# Mutating a nanobody against the molybdopterin synthase sulfur carrier subunit

The target, from Leeuwenhoekiella aequorea: MTITLKYFGQLAEVFETSEETRDLENINVTDLIKEISSGYDLDHIPYQIAVNQRIIDCNEQVNLNDGDTLALLPPFAGG

The starting nanobody: QVQLQESGGGLVQAGGSLRLSCAASGRTSSIKIVGWFRQAPGKEREFVAAISLELGFTYDADSVKGRFAISRDNAKNTVYLQMNSLKPEDTAVYYCAAKIEDAMSTRPGEYDYWGQGTQVTVSS

Folding the sequences together gives this model.
Amino acid sequence: MTITLKYFGQLAEVFETSEETRDLENINVTDLIKEISSGYDLDHIPYQIAVNQRIIDCNEQVNLNDGDTLALLPPFAGG
Amino acid sequence: QVQLQESGGGLVQAGGSLRLSCAASGRTSSIKIVGWFRQAPGKEREFVAAISLELGFTYDADSVKGRFAISRDNAKNTVYLQMNSLKPEDTAVYYCAAKIEDAMSTRPGEYDYWGQGTQVTVSS
């Protein structure tokens, strides 16, 4: 399946791009984050995750479908 | 100046649906975030949902997640709150609020402009 990844704010600087696509098989958000963060120091950078523009909570189990967009964005203020 | 006007409130039976509208007028290009809040008698205003107008990101409170959806129509300067599977505990005055800083927030004190509110009453 094809997933679009979008990076906002500081995340775009870390990944050196604002957008990329990946062809993946049967993956949830947690596993995709582990895969794309391999080789990057994200442990000290706060961010939020959105699937198809809907911000998800850290405890939310979300499976990805073909054509979905995953976004990494700065955390919301006052949160 | 920005003016916000809510509409779409009313009386509905539990399990029903309503769609609230928030029409913005005035200097609407300055608005970055629109949120919905609600206040039941004797309670503090509670965050319901918010949307980033430029980027389209949305966030919903846990109490309404899966039942309510915030959306926008940029051509009409209007933000909507679709409310499905309504429960008596959703009964409240619903307020539309707008924020000029482009940073999502669940805190009422961070919003710059407020509508007058629309009553939603859910009967059992």

Residues are numbered sequentially along each chain, not by an antibody scheme. All structures and binding outcomes here were predicted, with no affinity measurements behind them.

The site comprised target strand residues F8, A50, A71 and L73, a loop containing Q53, I55 and D57, and the tail from P74 to G79. In the nanobody's CDR2, L55 touched target F8, F57 lay against the strand residues, and T58 formed backbone hydrogen bonds with target Q53 and I55. Binder Y59 reached target I55, D57 and F76, while CDR3 met the tail through M104 and R107.

## A103L and R107K

In the presence of A103L and R107K, both in CDR3, predicted binding appeared unaffected. Binder A103 had only grazed target A77, whereas leucine packed against F76 and A77. Meanwhile, lysine lost the packing and backbone hydrogen bond that R107 had made with target G78. A gain may have offset a loss, or neither may have mattered much. The starting design remained the current lead.

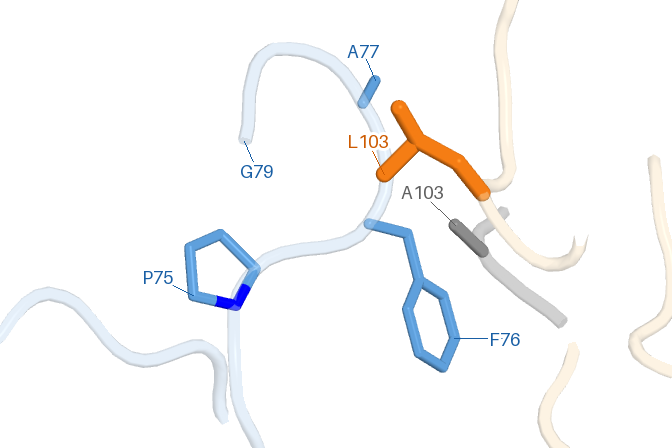
A103L near target P75, F76, A77 and G79, with the old side chain gray, the new one orange and target residues blue. These views use one predicted model apiece and draw its polar contacts as dashes; the text counts only contacts that most of the models share.

## S105A

Predicted affinity after S105A was essentially unchanged. This CDR3 serine had just brushed target A77, and alanine made no lasting contact. The hydroxyl seemed to contribute little in this setting, and the mutation was not kept.

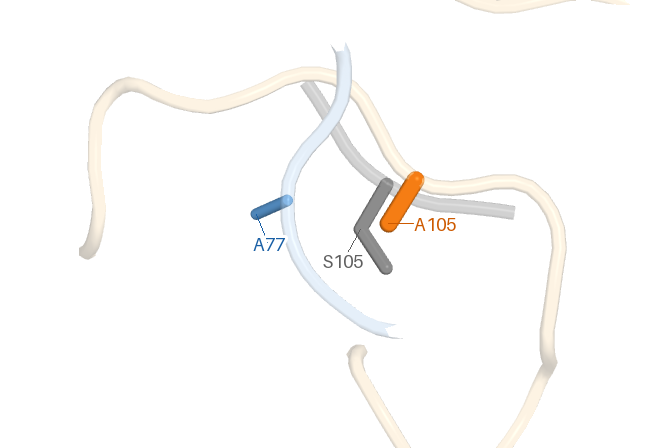
S105A beside target A77.

## L55E and K99R

As far as predicted binding went, L55E with K99R was beneficial. In CDR2, glutamate gave up the leucine's packing on target F8 but retained the backbone hydrogen bond to Q53. In CDR3, arginine lightly touched target A77, where lysine had made no steady contact.

These small changes do not readily explain the gain, and neither mutation was tested alone. Both were carried forward in the new current lead.

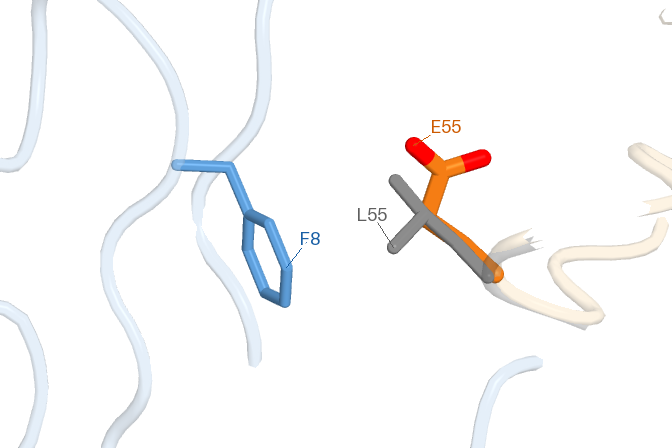
L55E beside target F8.

## R107K

With R107K applied, binding was predicted to be maintained. In the current lead, this CDR3 arginine packed on target G79 and hydrogen-bonded to its backbone. Lysine kept the positive charge but made only glancing contact there, which suggests that the arginine's hold on the tip of the tail was dispensable. With nothing gained, R107 stayed.

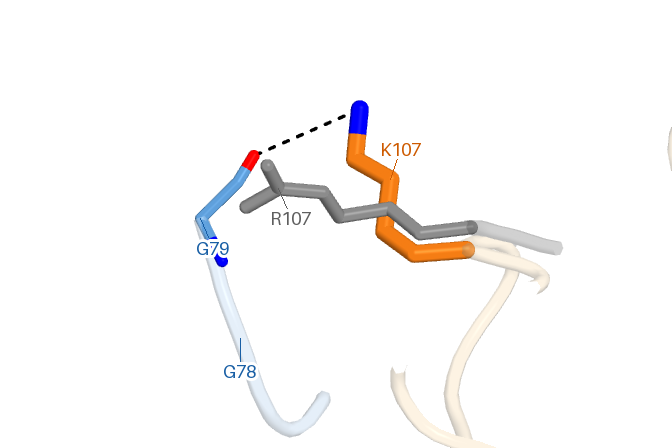
R107K near target G78 and G79.

## Y59Q and T106V

Y59Q with T106V was predicted to be a major setback. In CDR2, Y59 had packed against target I55, D57 and F76 and hydrogen-bonded to D57, while T106 in CDR3 had also leaned on F76. The variant could not be placed confidently on the target and was dropped. Glutamine can hydrogen-bond but lacks a ring's broad surface, although the valine may have contributed too.

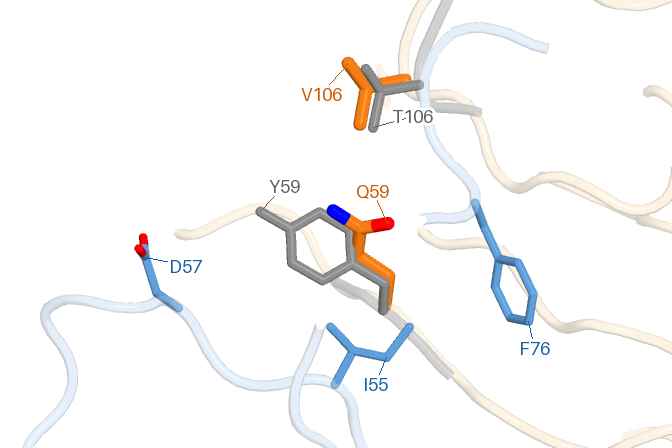
Y59Q and T106V with target I55, D57 and F76.

## Y59R

In the presence of Y59R, modelled binding appeared greatly diminished. No reliable pose emerged, so the tyrosine stayed. Arginine might look like a natural partner for target D57, but Y59 had also covered the hydrophobic I55 and F76. A flexible, charged side chain was presumably a poor substitute on that surface.

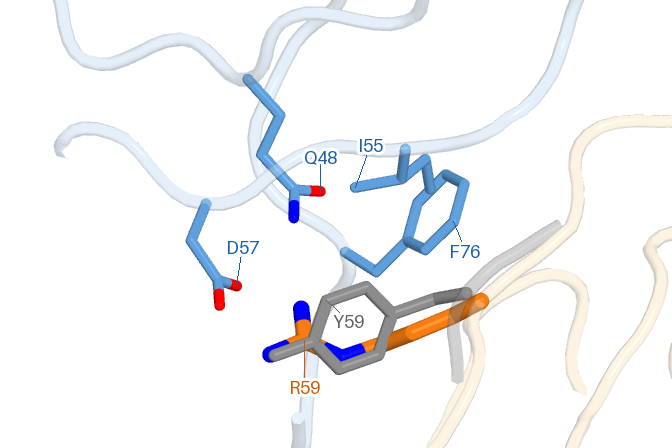
Y59R among target Q48, I55, D57 and F76.

## F57P and R107L

Predicted affinity after F57P and R107L was sharply reduced. Binder F57 had spanned target F8, A50, Q53, I55, A71 and L73, and R107 had held G79. The variant had no trustworthy binding mode and was discarded. Proline removes the aromatic ring and constrains the backbone beside T58, making it the likelier culprit, though the two mutations were not separated.

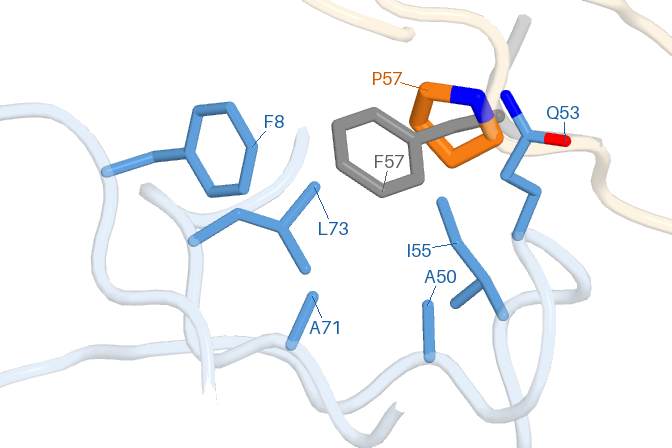
F57P laid onto the earlier design's pose, with target F8, A50, Q53, I55, A71 and L73.

## Y59N

As far as computed binding went, Y59N was highly detrimental. The model settled on no convincing complex, and the current lead stood. Asparagine offers hydrogen-bonding groups, but it is probably too short and polar to reach target D57 while covering I55 and F76 as tyrosine had.

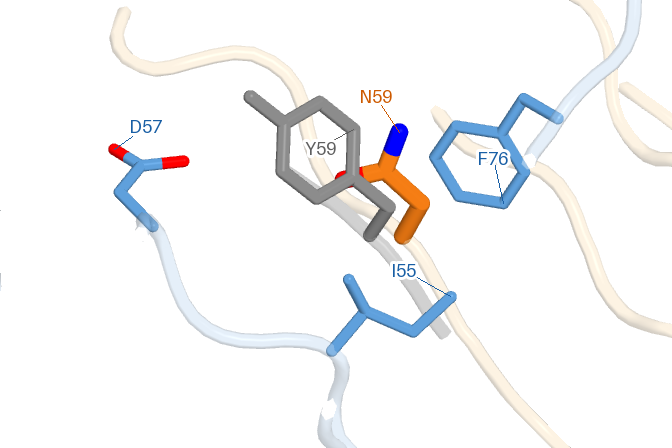
Y59N facing target I55, D57 and F76.

## E55I and F57Y

With E55I and F57Y applied in CDR2, binding was predicted to be reduced. Isoleucine preserved the backbone hydrogen bond to target Q53. Tyrosine still packed on target F8, A50, Q53, A71 and L73, but lost I55.

The added hydroxyl may have sat awkwardly on this largely nonpolar patch and shifted the ring. Removing the glutamate could also have been costly. Neither mutation was kept.

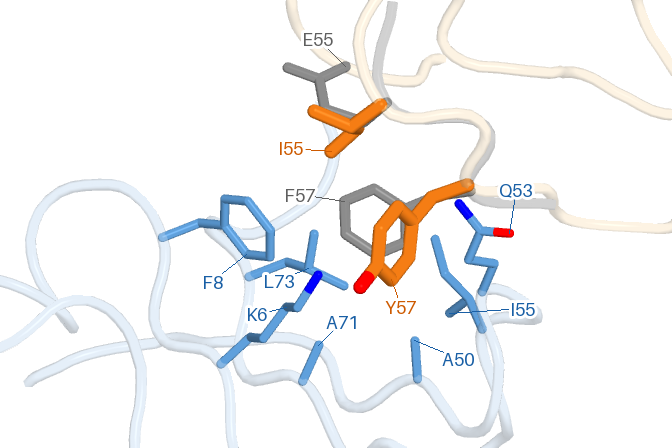
F57Y and E55I with target K6, F8, A50, Q53, I55, A71 and L73.

## Y59I and T106N

Y59I with T106N was likely a large setback for predicted binding. Both original residues had touched target F76, and the variant, lacking a dependable pose, was set aside. Isoleucine is hydrophobic but has neither the tyrosine's flat ring nor its hydroxyl for target D57. Hydrophobicity alone may not have been enough, though T106N clouded that reading.

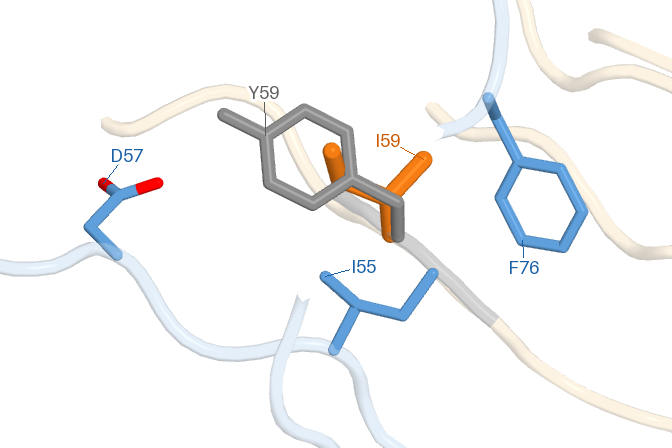
Y59I near target I55, D57 and F76.

## G56F and F57V

In the presence of G56F and F57V, predicted binding appeared far weaker. Binder G56 had only skimmed target Q53, while F57 had covered the strand patch. How the variant would sit was left uncertain, and it was not pursued. Valine probably could not fill the space the ring had left, and replacing a glycine may have strained the CDR2 turn.

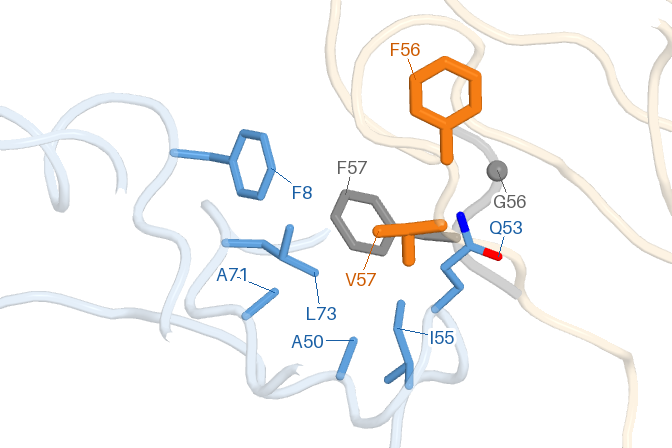
F57V and G56F with target F8, A50, Q53, I55, A71 and L73.

## F57L and Y59L

Computed affinity after F57L and Y59L fell steeply. The two CDR2 rings had together covered a surface running from target F8 to F76, and with leucines in their place no credible pose was found. Leucine kept the greasy character but not the flat shape or, at binder position 59, the hydrogen bond to target D57. Both aromatics stayed.

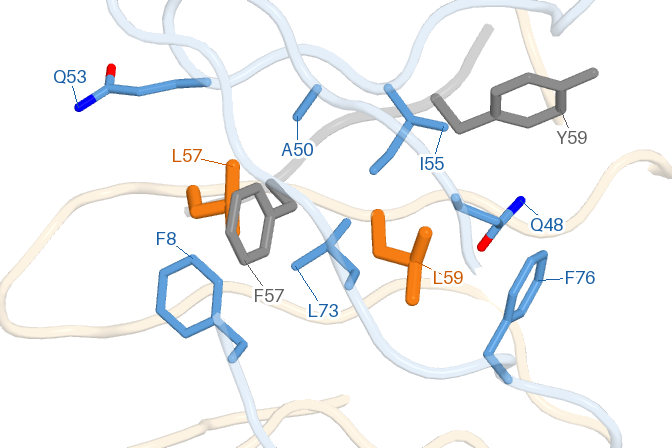
F57L and Y59L with target F8, Q48, A50, Q53, I55, L73 and F76.

## A103L and P108L

As far as predicted binding went, A103L with P108L was beneficial. Binder A103 had packed only on target A77, while leucine also reached P74, a suitable nonpolar partner. Neither proline nor leucine at binder position 108 made steady contact. Nearby, binder S105 gained a hydrogen bond to the backbone of target A77.

Extra packing could explain the gain, but so could a CDR3 that settled differently without its proline. A103L had brought no net benefit alongside R107K, so it could not take the credit alone. Both mutations joined the current lead.

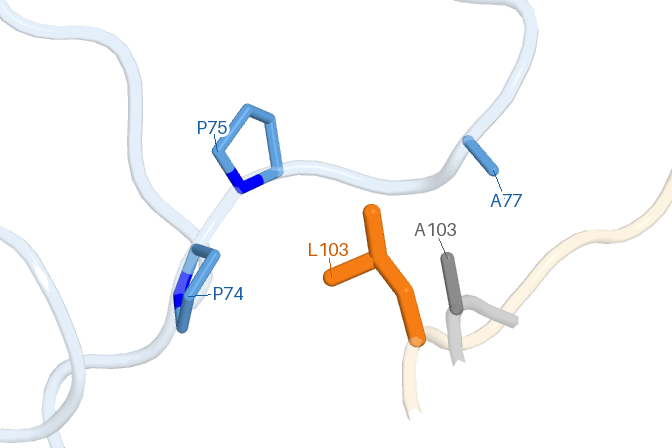
A103L near target P74, P75 and A77.

## F57M and T58M

With F57M and T58M applied, binding was expected to be about the same. M57 retained contact with target F8, Q53, I55 and L73 but lost A50 and A71. M58 kept the backbone hydrogen bonds to target Q53 and I55, which need no particular side chain, and added packing on Q53.

Long, flexible and nonpolar, methionine may have adapted to the patch better than valine or leucine, or M58 may have made up for a loss. The current lead was retained.

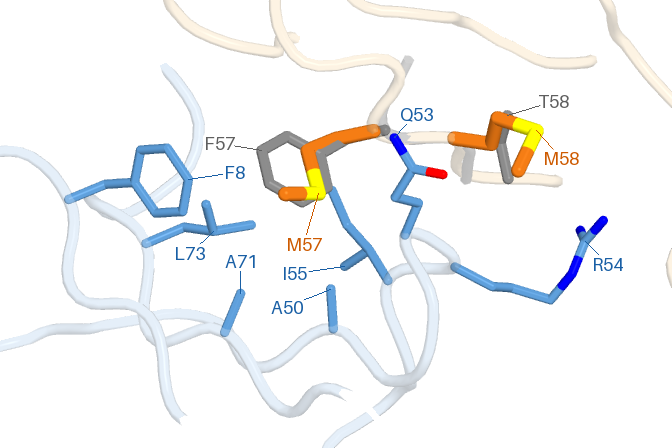
F57M and T58M with target F8, A50, Q53, R54, I55, A71 and L73.

## S105A in the L103 and L108 background

S105A was likely an improvement this time, going by predicted binding. The serine had packed on target A77 and hydrogen-bonded to its backbone, whereas alanine only brushed it. Binder R107 also lost its packing on target G78.

The contacts did not account for this result. Since the same mutation had been neutral in the starting design, its effect apparently depended on the surrounding sequence. The variant became the current lead.

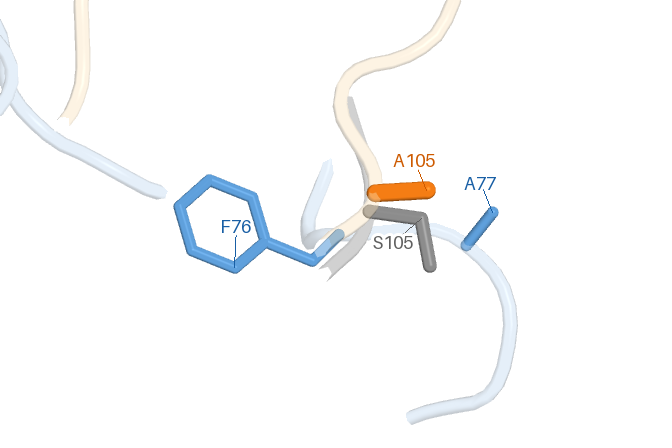
S105A beside target F76 and A77.

## F57Q and R99S

In the presence of F57Q and R99S, modelled binding appeared severely diminished. The variant yielded no well-defined complex and was dropped. Binder R99 had made only slight contact with target A77, so suspicion fell mainly on F57Q. Glutamine is close to methionine in size, but its polar amide would be a poor match for target F8, I55 and L73.

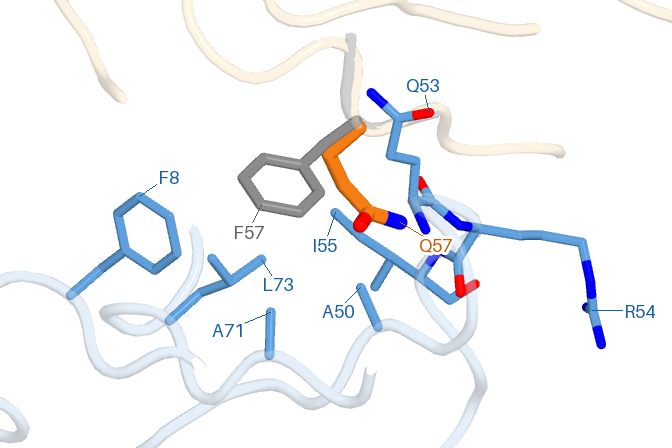
F57Q laid onto the earlier design's pose, with target F8, A50, Q53, R54, I55, A71 and L73.

## I100L and G109E

Predicted affinity after I100L and G109E was effectively unchanged. Neither CDR3 position engaged the target steadily before or after, which probably explains why even an added charge was tolerated. The mutations were not kept.

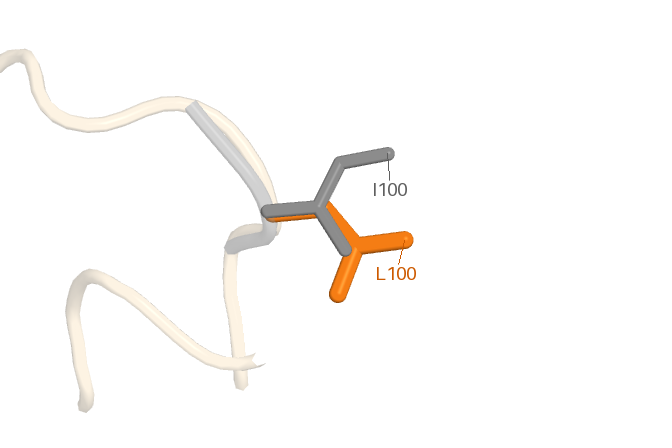
I100L, with no target residue close enough to be drawn.

## The resulting design and what the target wants

The best design carried L55E, K99R, A103L, S105A and P108L. It had a confidently modelled interface and was predicted to bind far better than the start.

Its sequence: QVQLQESGGGLVQAGGSLRLSCAASGRTSSIKIVGWFRQAPGKEREFVAAISLEEGFTYDADSVKGRFAISRDNAKNTVYLQMNSLKPEDTAVYYCAARIEDLMATRLGEYDYWGQGTQVTVSS

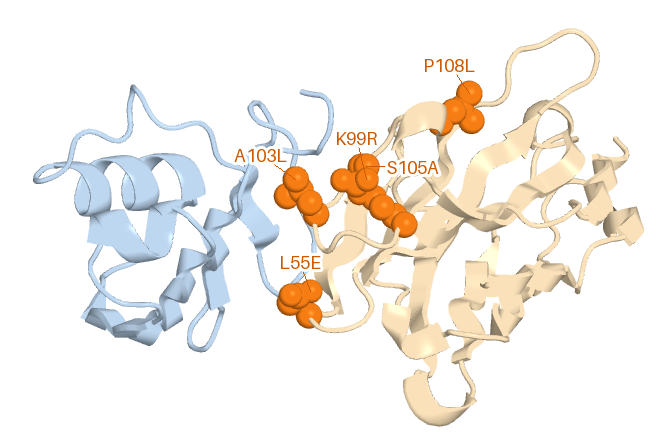
The final complex, with the target pale blue, the binder pale orange and the side chains that differ from the start as orange spheres.

The predictions favored an interface anchored by CDR2. Binder position 57 needed a large nonpolar side chain over target F8, A50, I55, A71 and L73, with phenylalanine preferred and methionine tolerated alongside T58M. Position 58 supplied backbone hydrogen bonds to target Q53 and I55. Position 59 called for tyrosine, which covered target I55 and F76 while hydrogen-bonding to D57, also the salt-bridge partner of framework K65.

Along the target's tail, the predictions favored modest hydrophobic packing from CDR3. Binder L103 lay on P74 and A77, and T106 on F76. M104, which was never varied, packed on target I55 and F76 and hydrogen-bonded to the A77 backbone. Alanine suited binder position 105 in the later background, while positions 100, 107 and 109 accepted some change.

The changes to avoid, by these predictions, were nonaromatic replacements for Y59 and short, branched or polar residues in place of F57, bearing in mind that position 57 was only ever mutated together with another site.